Antibody variants against a DUF4349 protein

A glycine stood out in this binding site: it sat within a helix, where the lack of a side chain leaves room for a partner to approach the backbone. The target was a DUF4349 domain-containing protein from Geodermatophilaceae, and the binder was an antibody Fv. All structures and outcomes here came from computational predictions of the interface, and none was measured.

Target sequence: MKRVLPWLAAALVAGTGILFLRAELMTVDIPQPEGSYTDVVLAVSIREDEAVREEMTRGLVSNCRLLVNADVVEDSFAAVDEGVFSFRLRPGLDEFDRRELEGCLRDTKVQHLLADVRRLETVTPQDAGSPP

Starting design: VH: EVQLVQSGAEVKKPGSSVKVSCKASGYTFRFYSISWVRQAPGQGLEWMGEISLLFDGTYYAQKFQGRVTITADESTSTAYMELSSLRSEDTAVYYCARGFFLSPYFHYWGQGTLVTVSS VL: NFMLTQPHSVSESPGKTVTISCTRSSGRIRSQILQWYQQRPGSAPTTVIYRGNKRPSGVPDRFSGSIDSSSNSASLTISGLKTEDEADYYCQSADVRERITVFGGGTKLTVL

Binder residues are marked HC for the heavy chain or LC for the light chain, and numbered sequentially along each. Every variant was made from the running best and compared with it.

HC F101→E, in CDR-H3, improved predicted binding and became the running best. The starting design had no reliable placement on the target, so there were no earlier contacts to compare. The glutamate only grazed target S62, too little to explain the gain.

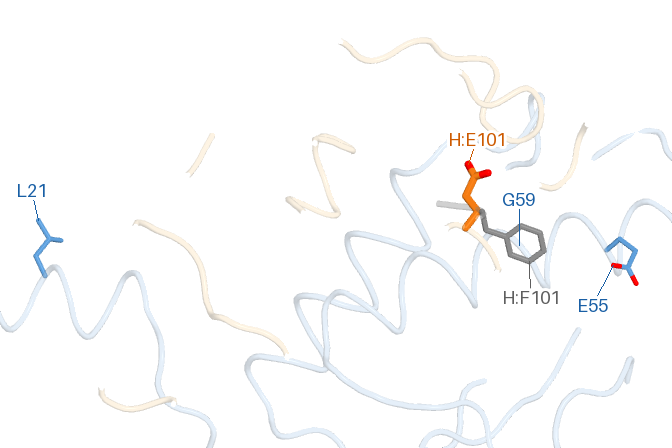
HC F101→E is shown with the old side chain in gray, the new one in orange, and target L21, E55 and G59 in blue. Dashes in these pictures mark polar contacts in a single prediction; the text counts only contacts that most of the models share.

LC R97→I, in CDR-L3, scored above the running best and was carried forward. The arginine had formed a salt bridge with target E100. Isoleucine instead rested against target C104 and D107, and its backbone hydrogen-bonded to that of target K109. Nearby, LC R30 gained contact with target L67, LC V96 traded packing for a backbone hydrogen bond to target N63, and LC S31 lost a hydrogen bond to target N69. A compact, nonpolar side chain may have let the loop settle closer.

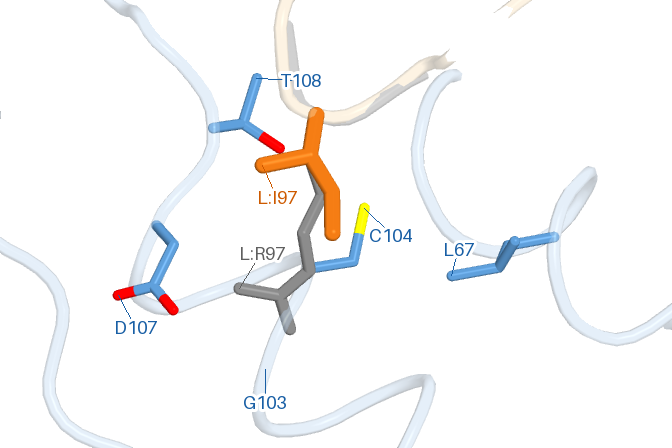
LC R97→I appears with target C104, D107 and T108, the old binder overlaid on the new pose.

With HC F55→S, in CDR-H2, the modelled interaction got much weaker, and phenylalanine stayed. Its ring had lain against target G59, L60 and V110, while its backbone hydrogen-bonded to that of target Q111. The serine variant could not be placed with confidence, probably because a small, polar side chain could not cover this hydrophobic patch.

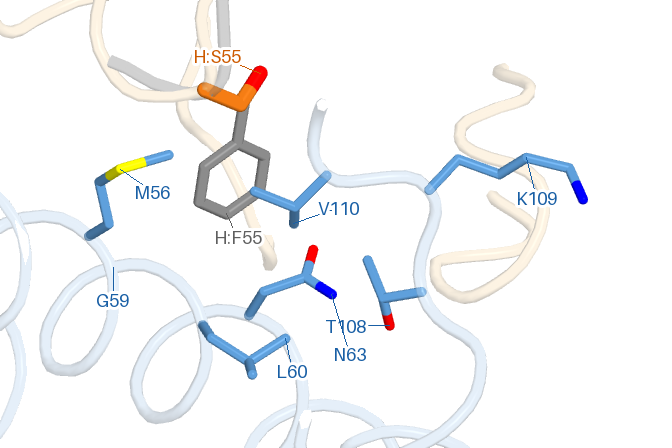
HC F55→S is overlaid on the earlier pose, with target G59, L60 and V110.

HC F31→L, in CDR-H1, left predicted binding essentially unchanged and was not kept. Both side chains leaned on target E55, which suggested that this contact did not need an aromatic ring. LC S31 regained its hydrogen bond to target N69, with no evident benefit.

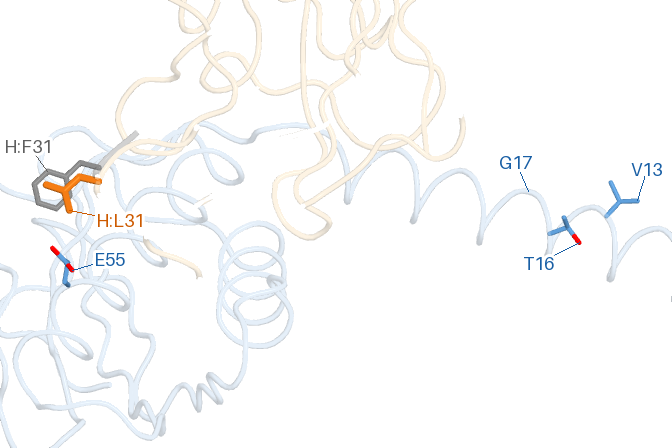
HC F31→L is shown with target V13, T16, G17 and E55.

HC E101→D scored about level with the running best, so glutamate remained. Aspartate, with the same charge but one carbon fewer, lost the faint touch on target S62 and found no steady replacement. That touch apparently mattered little.

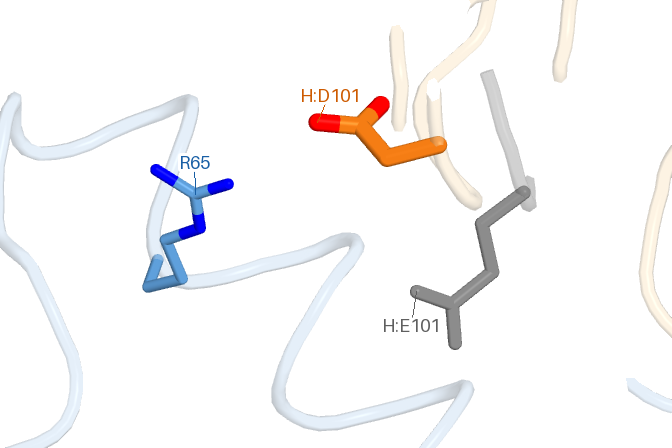
HC E101→D appears with target R65, the old binder overlaid on the new pose.

LC Q32→Y, in CDR-L1, strengthened the modelled interaction and joined the running best. Glutamine had hydrogen-bonded to target R65 and touched target L66 and N69. Tyrosine gave up that bond but kept the packing and a backbone hydrogen bond to target N69. It also reached target A70 and D71, hydrogen-bonding to the latter, so its broad ring plausibly helped by covering more surface. Elsewhere, LC R28 switched its salt bridge from target D97 to D29, LC I33 met target L67, and target N69 gained a hydrogen bond from LC S31 while losing contact with LC R30.

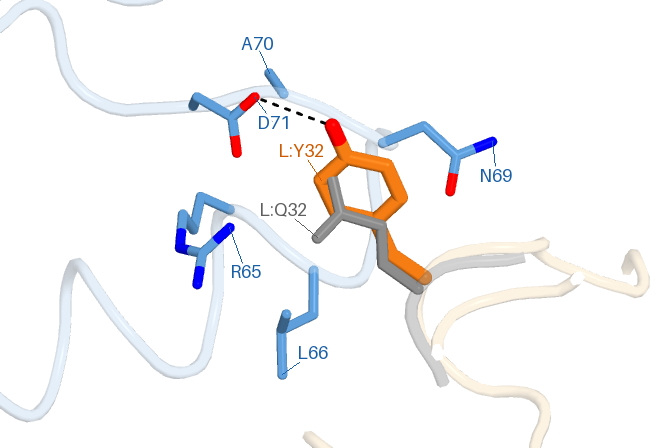
LC Q32→Y is shown with target R65, L66, N69, A70 and D71.

HC F31→H sharply reduced predicted binding and was dropped. Phenylalanine had sat against target E55, whereas histidine left the binder without a dependable pose. Since leucine had been tolerated, the position seemed to depend more on nonpolar character than on a ring.

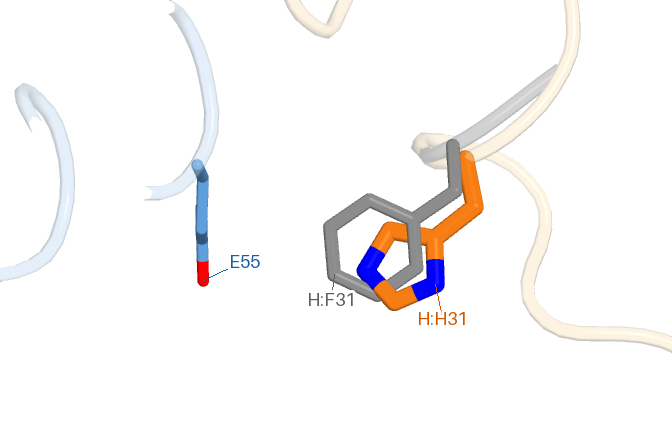
HC F31→H is overlaid on the earlier pose, with target E55.

After HC D56→E, in CDR-H2, predicted binding was about the same, and aspartate was retained. Both acids touched target Q111. The longer glutamate also came near the like charge of target E48, at no apparent net cost.

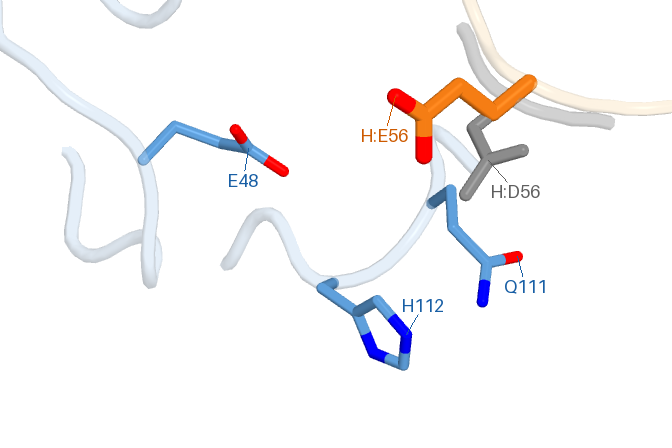
HC D56→E is shown with target E48, Q111 and H112.

LC R99→K, in CDR-L3, scored below the running best and was set aside. Lysine preserved the hydrogen bond to target N63 but lost arginine's packing against target T108. The salt bridge from LC R28 to target D29 also went, as did the contact between LC I33 and target L67. Arginine's flat guanidinium group may have offered a fit that charge alone could not.

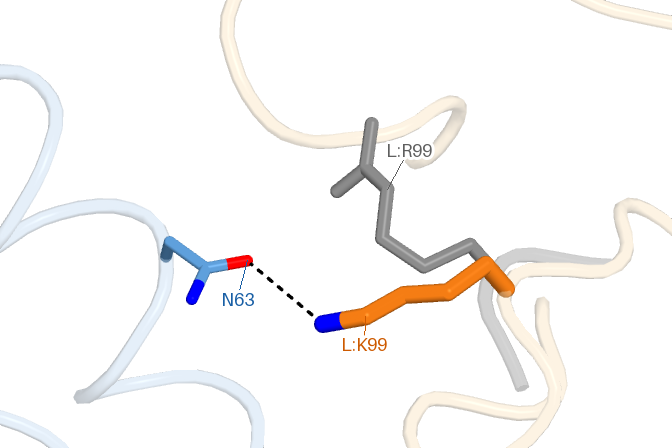
LC R99→K appears with target N63, the old binder overlaid on the new pose.

LC V96→S, also in CDR-L3, made the modelled interaction far weaker and was not adopted. Valine had nestled against target L67 and made a backbone hydrogen bond to target N63. With serine, no trustworthy pose emerged. Serine has the same backbone groups, so the loss of the branched, nonpolar side chain was the likelier cause.

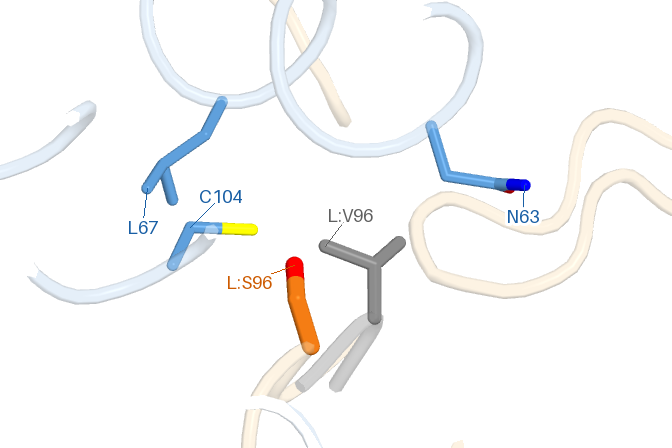
LC V96→S is shown with target N63, L67 and C104.

HC L54→F, in CDR-H2, reduced predicted binding, leaving the running best as it was. Leucine had fitted against target E55 and M56, while phenylalanine met target E55 and G59 in a shifted pose. Neighboring HC F55 lost its contact with target L60 and its backbone hydrogen bond to target Q111, and LC contacts changed too. The ring was probably too bulky to fit without disturbing its neighbor.

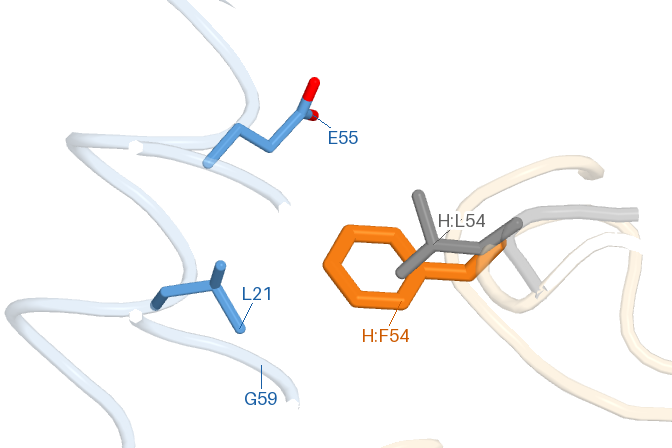
HC L54→F appears with target L21, E55 and G59, the old binder overlaid on the new pose.

HC L54→R scored far below the running best and was discarded. Leucine's contacts with target E55 and M56 gave way to an uncertain placement of the whole binder. Although arginine can pair with glutamate, a long, charged side chain seemed a poor substitute for compact packing beside the methionine.

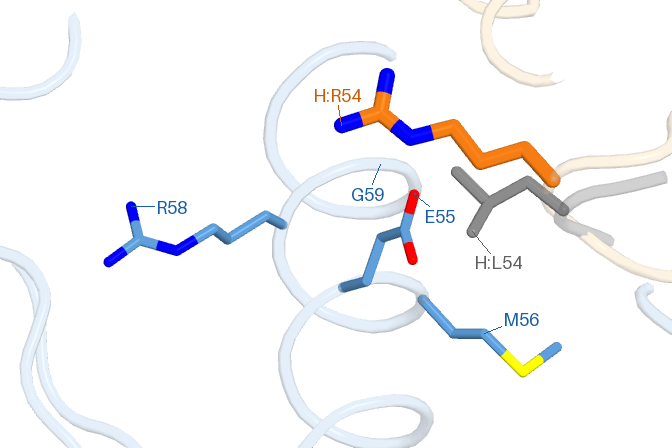
HC L54→R is shown with target E55, M56, R58 and G59.

With LC Y32→W, the modelled interaction held roughly steady, and tyrosine stayed. Tryptophan covered target L66, N69, A70 and D71 as tyrosine had, and kept the backbone hydrogen bond. The hydrogen bond to target D71 disappeared, along with the contact between LC V96 and target L67. Aromatic coverage therefore seemed to matter more than the hydroxyl.

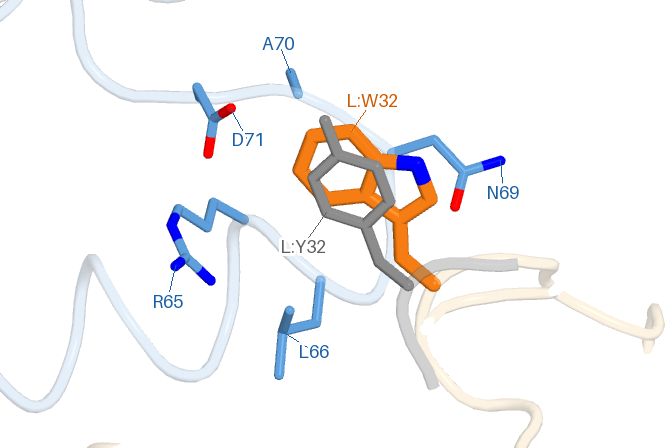
LC Y32→W is shown with target R65, L66, N69, A70 and D71.

HC L54→H greatly reduced predicted binding, so leucine was kept. Where leucine had touched target E55 and M56, histidine made no lasting contact. HC F55 lost its backbone hydrogen bond to target Q111, and LC I33 left target L67. New contacts from LC R28 to target V28, D29 and D97 did not compensate. A polar ring apparently could not replace leucine's packing.

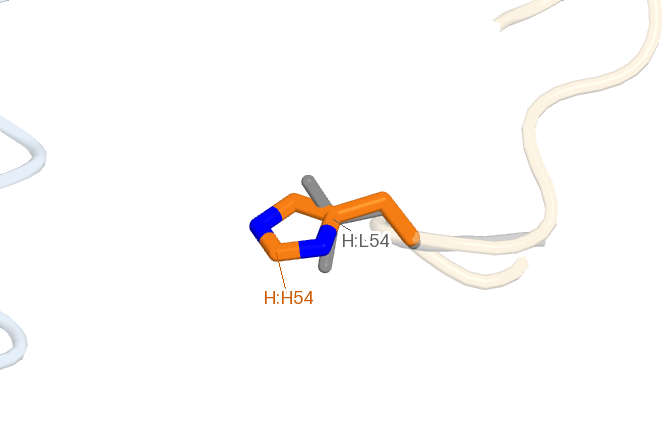
HC L54→H is shown with the old binder overlaid on the new pose and no target residue close enough to draw.

The best design overall carried three mutations: HC F101→E, LC R97→I and LC Q32→Y. It scored far above the start, and its interface was predicted with confidence.

Final design: VH: EVQLVQSGAEVKKPGSSVKVSCKASGYTFRFYSISWVRQAPGQGLEWMGEISLLFDGTYYAQKFQGRVTITADESTSTAYMELSSLRSEDTAVYYCARGFELSPYFHYWGQGTLVTVSS VL: NFMLTQPHSVSESPGKTVTISCTRSSGRIRSYILQWYQQRPGSAPTTVIYRGNKRPSGVPDRFSGSIDSSSNSASLTISGLKTEDEADYYCQSADVIERITVFGGGTKLTVL

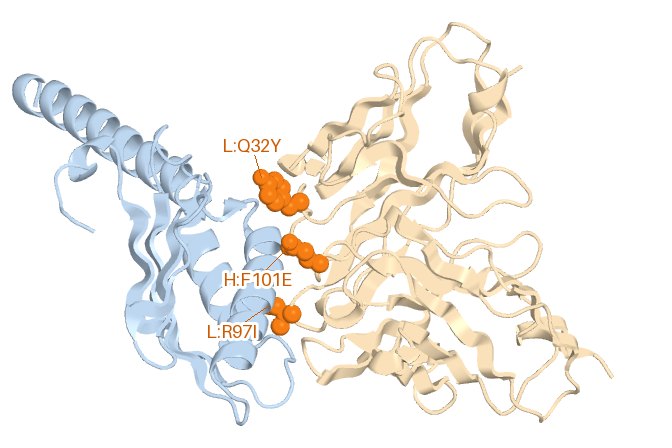
The whole final complex is shown with the target in pale blue, the binder in pale orange, and side chains that differ from the start as orange spheres.

The predictions favored well-fitted nonpolar side chains along the target's helical surface. In the heavy chain, that meant HC F55 over target G59 and L60, HC L54 against target M56, and phenylalanine or leucine at HC 31. In the light chain, it meant LC V96 near target L67 and LC I97 against target C104. Around these, they favored tyrosine or tryptophan at LC 32, arginine over lysine at LC 99, and an acid over phenylalanine at HC 101, with either acid tolerated there and at HC 56. The changes to avoid were extra bulk at HC 54 and, above all, polar or charged replacements at HC 31, HC 54, HC 55 and LC 96, where those tried brought the largest losses in predicted binding.